Side-chain changes in a nanobody against a helix-turn-helix protein

The target was a helix-turn-helix domain containing protein, possibly a single domain of it. Its binding site lay mainly on beta strands and adjoining loops, and the binder was a nanobody of 118 residues.

Target sequence: MKTQTSQNERILRHLRTAGSITWVEASDSYGVRSLTRRIRDLRDLGHQIIAETKAHKVTGQRYVRYHLVESPAQRAAA

Starting nanobody: QVQLQESGGGLVQPGGSLRLSCIASGRTDSISIIGWFRQVPGKERTFVSGIMLKNDSTYYVNSVKGRFTISRDRAKNTVYLQMNSLKPEDTAVYYCAAADSNLDLMYWGQGTQVTVSS

All structures and effects described here were computed, and none was confirmed by experiment. Residues are numbered sequentially along each chain, without an antibody numbering scheme.

At the start, Leu103 and Leu105 in the binder's third complementarity-determining loop (CDR3) formed backbone hydrogen bonds with target Ala51. Binder Tyr59, in CDR2, rested on target Gln48, Val69 and Glu70, while the framework added salt bridges and aromatic packing. A script chose the changes, applying each set to the running best.

The change p.Leu105Ile, when compared with the starting binder, produced tighter predicted binding. Like leucine, isoleucine lay against target Ile50, Ala51 and Glu52 and kept the backbone bond to Ala51, so these contacts did not explain the gain. Isoleucine branches at its beta carbon and favors an extended backbone, which may suit pairing with a target strand. This variant became the running best.

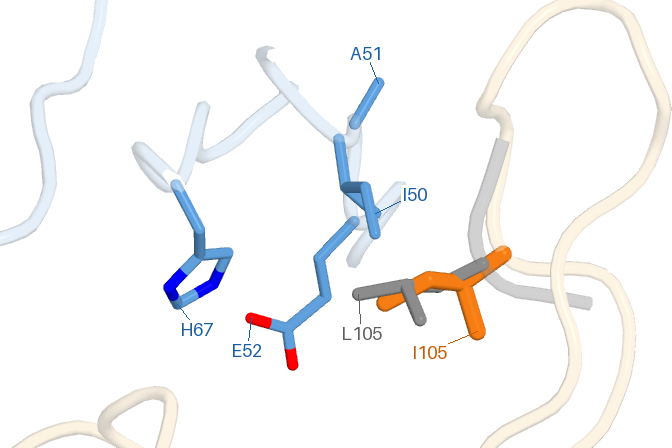
The p.Leu105Ile change beside target Ile50, Ala51 and Glu52, with the old side chain gray, the new one orange and target residues blue. Throughout, dashed lines are the polar contacts of just the one model drawn; the discussion ignores those that don't recur across predictions.

When p.Ile33Met + p.Ala99Gln + p.Leu103Met was introduced, predicted binding was greatly weakened. Binder Ile33 in CDR1 and Leu103 had both rested on target Ile50, which Ala99 in CDR3 just grazed. The variant could not be placed reliably on the target, leaving no new contacts to interpret and no single change to blame.

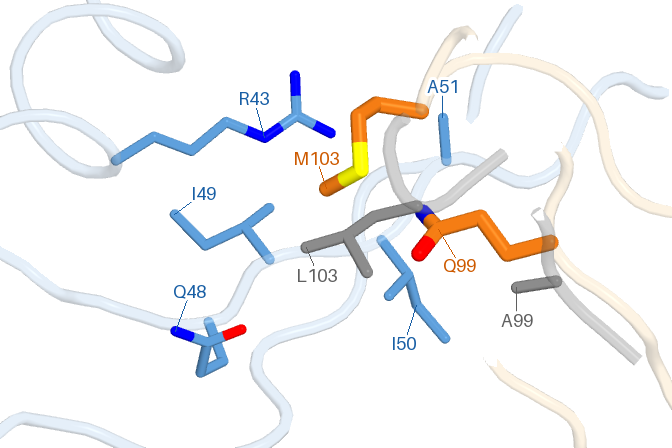
The p.Leu103Met and p.Ala99Gln changes near target Ile49, Ile50 and Ala51.

The p.Tyr59Asn + p.Ala99Ile + p.Ile105Asn variant lost much of its predicted affinity. Again, no dependable binding orientation emerged. Small, polar asparagines may have been poor substitutes for Tyr59 on target Val69 and for Ile105 on the target strand, or isoleucine at binder position 99 may have crowded target Ile50.

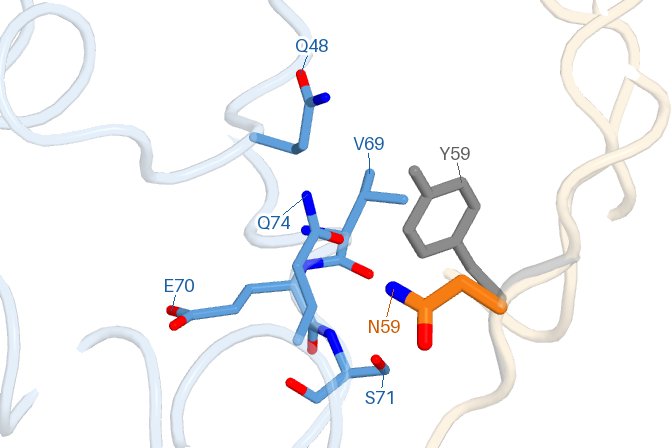
The p.Tyr59Asn change, overlaid on the earlier design's pose, near target Gln48, Val69 and Glu70.

The p.Tyr59Ile + p.Leu103Trp + p.Asp104Met variant was predicted to gain affinity for the target. Binder Ile59 touched target Val69 and Glu70, where tyrosine in the running best had reached only Val69. Trp103 kept target Ile50 and the backbone bond while exchanging Ile49 for Gln48, and Met104 settled against target Ala51, which aspartate had only brushed. Broader nonpolar contact may have helped, though the credit could not be divided. All three changes were carried forward.

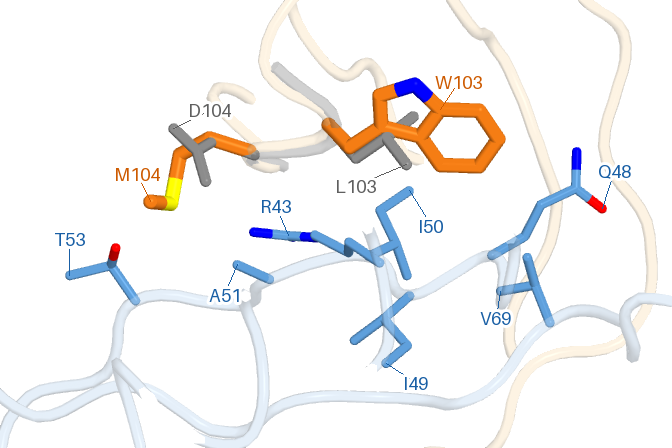
The p.Leu103Trp and p.Asp104Met changes near target Gln48, Ile50 and Ala51.

The binder was next modified through p.Ile59Tyr + p.Ile105Leu, and its predicted affinity fell. Both changes restored starting residues. Tyr59 traded target Glu70 for Gln48 and Gln74, Leu105 kept the same strand contacts, and binder Trp103 lost target Gln48. The result agreed with the earlier preference for Ile105, although tyrosine may have contributed.

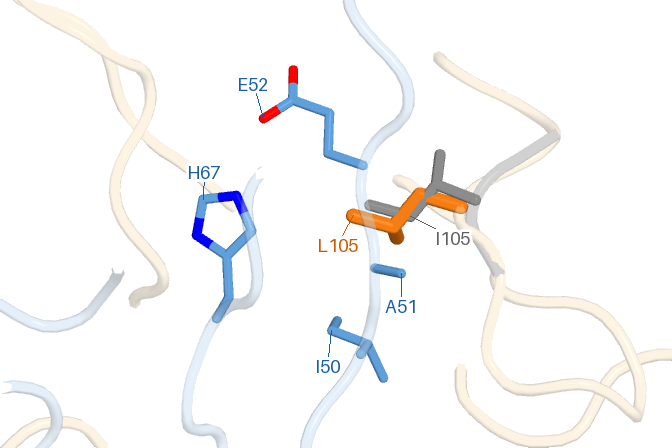
The p.Ile105Leu change beside target Ile50, Ala51, Glu52 and His67.

With p.Trp103Asp, the binder was expected to bind about equally well. Aspartate gave up target Gln48 but kept the contact with Ile50 and the bond to Ala51. That bond uses only backbone atoms, which may explain how so different a side chain was tolerated in this setting. The running best retained Trp103.

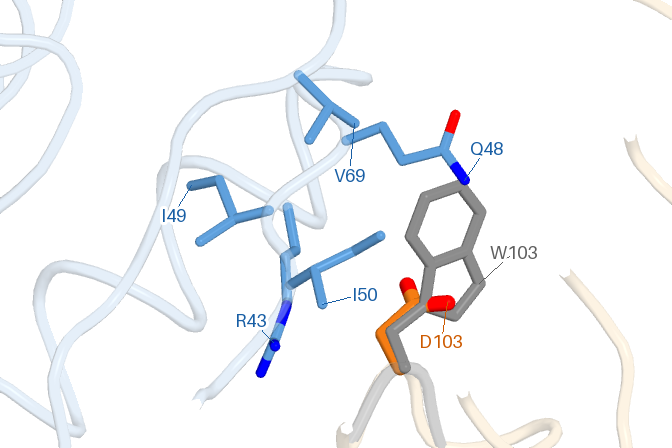
The p.Trp103Asp change near target Arg43, Gln48 and Ile50.

The pair p.Trp103Met + p.Ile105Arg, when compared with the running best, produced far looser predicted binding. Met103 stayed on the target strand and added a hydrogen bond to target Arg43. Arg105, however, made no lasting contact, even losing the backbone bond, and binder Met106 took its place against target Ile50, Ala51 and Glu52. A long, charged side chain probably fitted this spot poorly and rearranged the loop, though arginine was not tested alone.

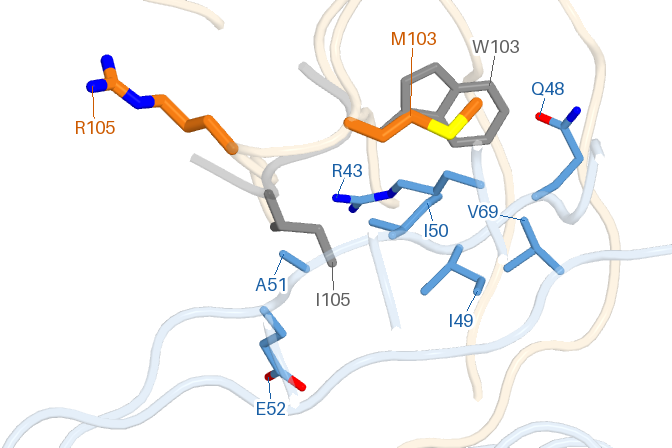
The p.Trp103Met and p.Ile105Arg changes near target Arg43, Ile50, Ala51 and Glu52.

When p.Ile33Phe + p.Ile59Arg was introduced, predicted binding improved. Ile33 no longer made consistent contact in the running best, whereas the larger phenylalanine reached target Ile50 and Val69. Arg59 preserved the packing against target Val69 and Glu70 and added a hydrogen bond to Gln48. An aromatic ring plausibly suited the hydrophobic pair, while arginine offered both a stalk for packing and a polar tip. This variant became the running best.

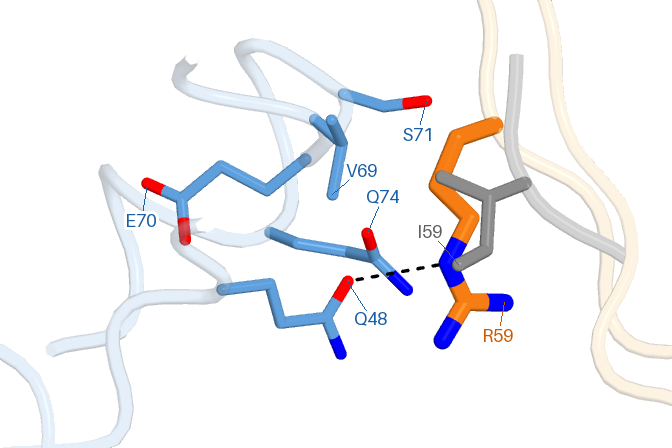
The p.Ile59Arg change near target Gln48, Val69 and Glu70.

The p.Arg59Tyr + p.Trp103Gly + p.Met104Asn variant lost predicted affinity. Tyr59 lay broadly across the target loops but made no hydrogen bond to target Gln48. Gly103 kept the backbone bond while giving up tryptophan's packing against target Gln48, Ile50 and Val69, and binder position 104 was marginal both before and after. Either the missing bond or the missing ring could have been responsible.

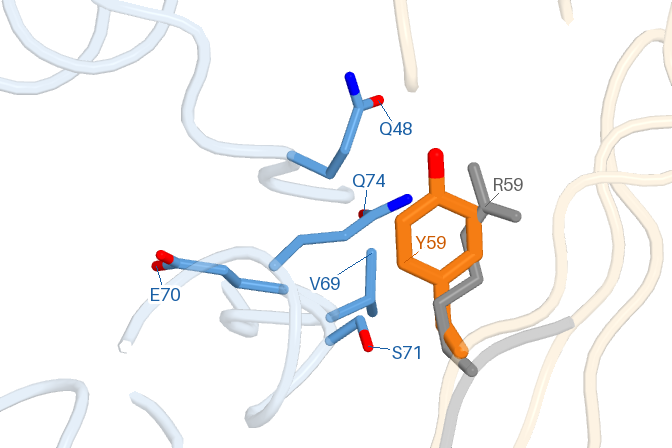
The p.Arg59Tyr change near target Gln48, Val69, Glu70 and Ser71.

The p.Trp103Asp + p.Met104Thr variant was predicted to lose affinity for the target. Asp103 held target Ile50 and Ala51 but released Gln48 and Val69, while Thr104 leaned on Ala51. The binder shifted, bringing its CDR2 residue Met52 onto target Gln48, Ile50 and Val69. That apparently did not offset the losses, which included the Arg59 hydrogen bond and binder Phe47's contact with target Val69.

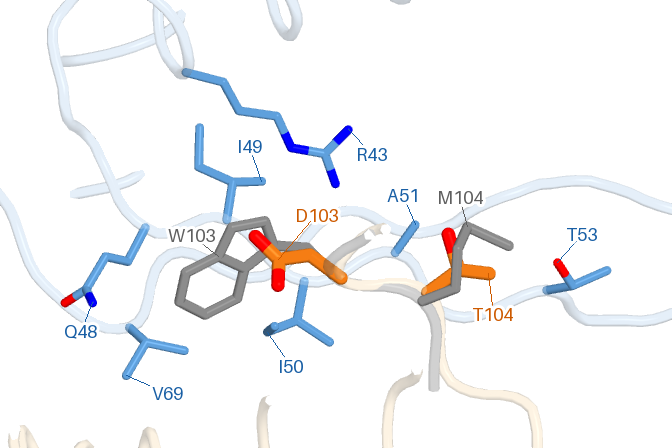
The p.Trp103Asp and p.Met104Thr changes near target Gln48, Ile50, Ala51 and Val69.

The binder was then altered through p.Arg59Ile + p.Met106Gln, and its computed affinity dropped. Ile59 touched target Val69, Glu70 and Ser71, but its side chain could not hydrogen bond to Gln48. Neither residue at binder position 106 made persistent contact, so position 59 seemed the likelier cause.

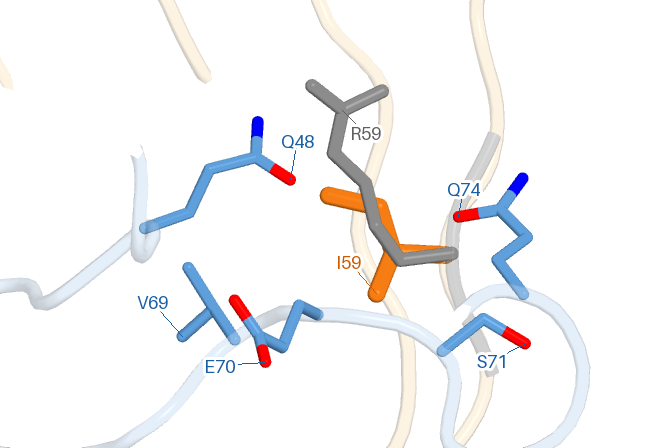
The p.Arg59Ile change near target Gln48, Val69, Glu70 and Ser71.

With p.Arg59Ile alone, the binder was expected to bind worse. Packing against target Val69 and Glu70 survived at this position, but the bond to Gln48 disappeared and binder Phe33 lost target Val69. This single reversion showed that arginine mattered to the prediction in its own right, probably in part through its polar tip.

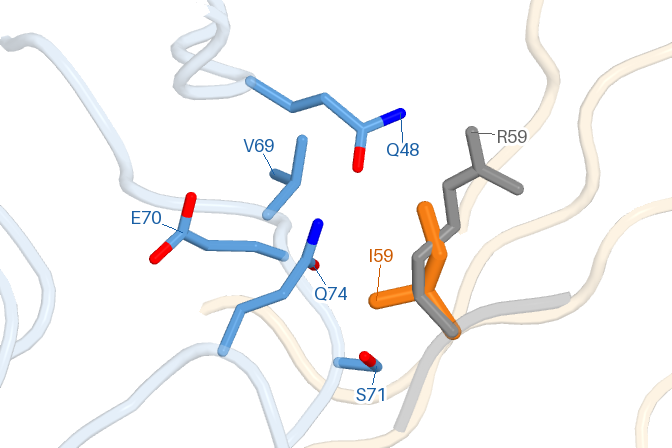
The p.Arg59Ile change beside target Gln48, Val69 and Glu70.

The pair p.Arg59Ile + p.Trp103Asp, set against the running best, produced much looser modelled binding. Neither new residue reached target Gln48, and the binder moved. Its framework found new contacts, but Phe37 left target His67 and Glu44 lost its salt bridge to target Arg65. The drop exceeded that of p.Arg59Ile alone, suggesting that Asp103, harmless earlier, now carried a cost. A neutral change need not stay neutral once other residues differ.

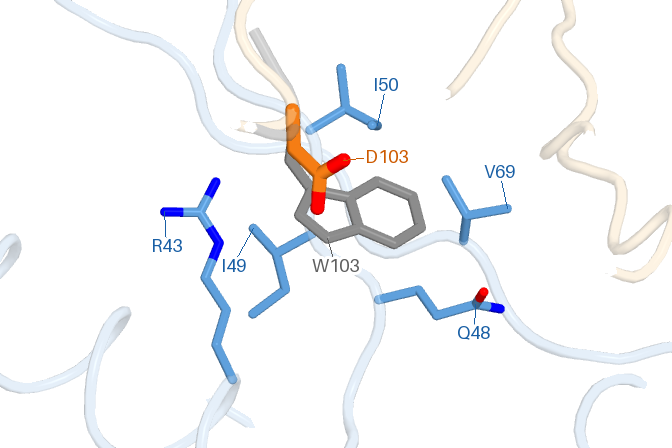
The p.Trp103Asp change near target Gln48, Ile50 and Val69.

When p.Phe33Leu + p.Arg59Ser was introduced, predicted binding was weakened. Ser59 still hydrogen bonded to target Gln48 and added a bond to the backbone of Val69. Leu33, however, only skimmed target Ile50, and both it and binder Trp103 lost target Val69. The polar bonds apparently could not make up for thinner hydrophobic cover.

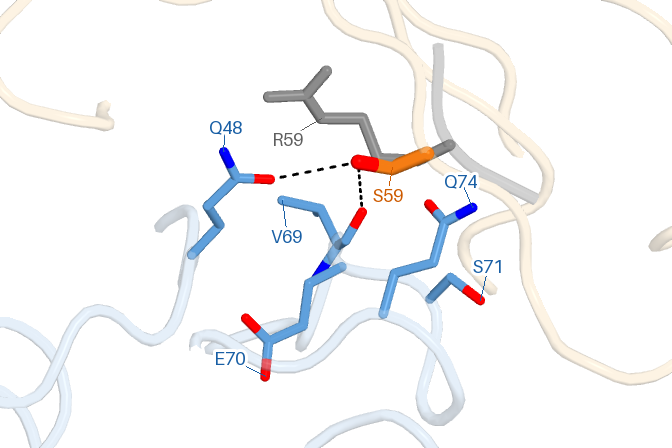
The p.Arg59Ser change near target Gln48, Val69 and Glu70.

The p.Phe33Leu + p.Arg59Lys variant lost affinity in the prediction. Lys59 kept the positive charge, the bond to target Gln48 and the contact with Val69, but not that with Glu70. Leu33 again scarcely reached target Ile50. Two losses sharing leucine pointed toward a role for the phenylalanine ring, although both variants also lacked arginine.

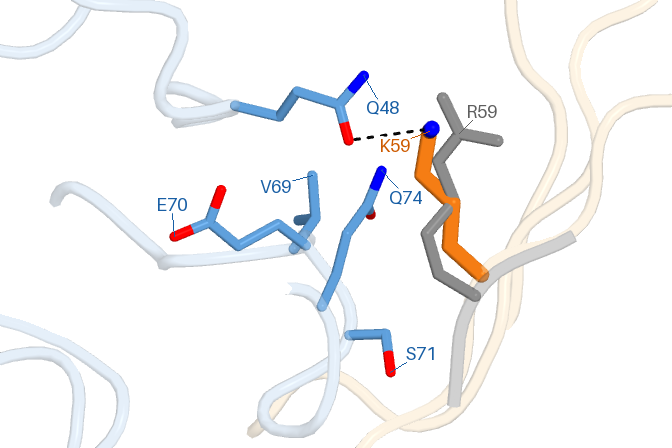
The p.Arg59Lys change near target Gln48, Val69 and Glu70.

The p.Met52Arg + p.Trp103Asp + p.Met104Thr variant was predicted to keep roughly the affinity of the running best. Asp103 again lost target Gln48 and Val69, and Thr104 made only glancing contact. Binder Arg52 hydrogen bonded to target Gln48, whereas methionine had no stable contact in the running best. Since the other two changes had lowered predicted affinity without it, Arg52 appeared to compensate, perhaps through that bond. The variant was not carried forward.

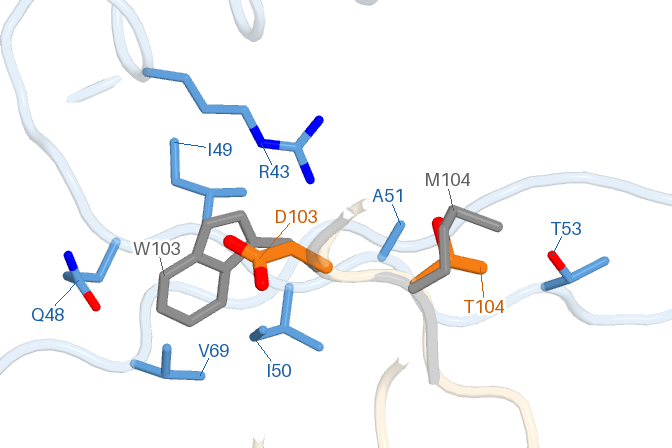
The p.Trp103Asp and p.Met104Thr changes near target Gln48, Ile50, Ala51 and Thr53.

The binder was modified through p.Ile105Leu, and its predicted affinity declined. Leucine made the same contacts with target Ile50, Ala51 and Glu52, but binder Trp103 lost target Gln48 and Val69. The preference for isoleucine thus held in a second setting, possibly because it shaped the surrounding loop.

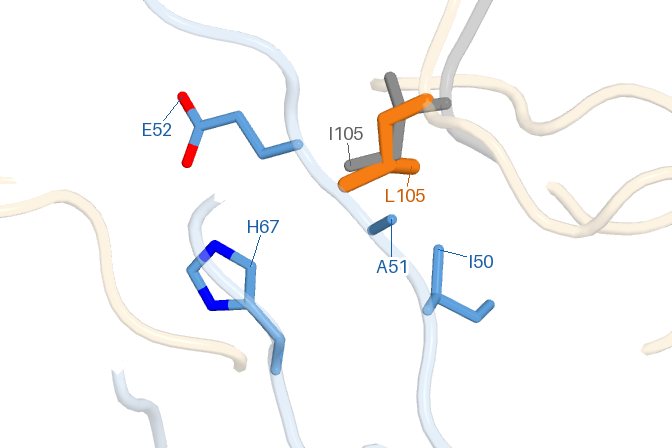
The p.Ile105Leu change near target Ile50, Ala51 and Glu52.

The best design overall was the one produced by p.Ile33Phe + p.Ile59Arg. Relative to the start it carried p.Ile33Phe + p.Tyr59Arg + p.Leu103Trp + p.Asp104Met + p.Leu105Ile, and it was predicted to bind far better, with moderate confidence in its modelled interface.

Final nanobody: QVQLQESGGGLVQPGGSLRLSCIASGRTDSISFIGWFRQVPGKERTFVSGIMLKNDSTRYVNSVKGRFTISRDRAKNTVYLQMNSLKPEDTAVYYCAAADSNWMIMYWGQGTQVTVSS

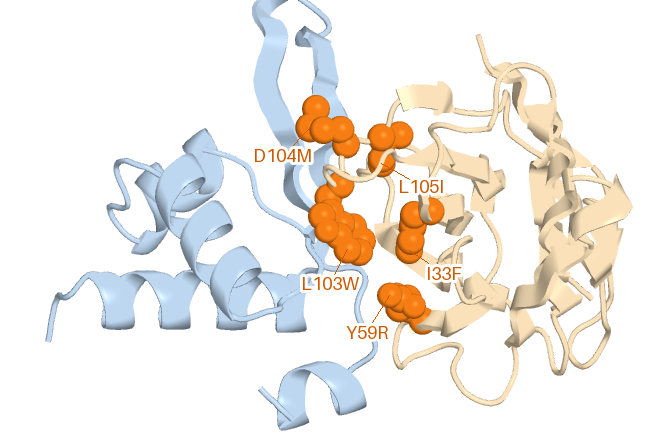
The whole final complex, with the target pale blue, the binder pale orange and side chains that differ from the start as orange spheres.

For this target, the predictions favored a CDR3 whose backbone paired with target Ala51 at binder positions 103 and 105, with isoleucine preferred over leucine at 105. They favored aromatic cover of target Ile50 and Val69 by binder Phe33 and Trp103, although Phe33 was never changed alone and the value of Trp103 depended on its surroundings. At binder position 59 they favored arginine, which combined packing with a hydrogen bond to target Gln48, while position 104 showed no separable preference. The framework completed the interface: its Glu44 formed salt bridges with target Lys54 and Arg65, its Arg45 with target Glu52, and its Phe37, Phe47 and Trp108 lay on target His67, Val69 and Glu52, respectively.

The predictions disfavored variants with asparagine or arginine at binder position 105, bulkier residues at 99 or leucine at 33, all seen only alongside other changes. They also argued against shrinking Trp103 once Phe33 was present, unless another change, such as Arg52 in the binder, made up the loss.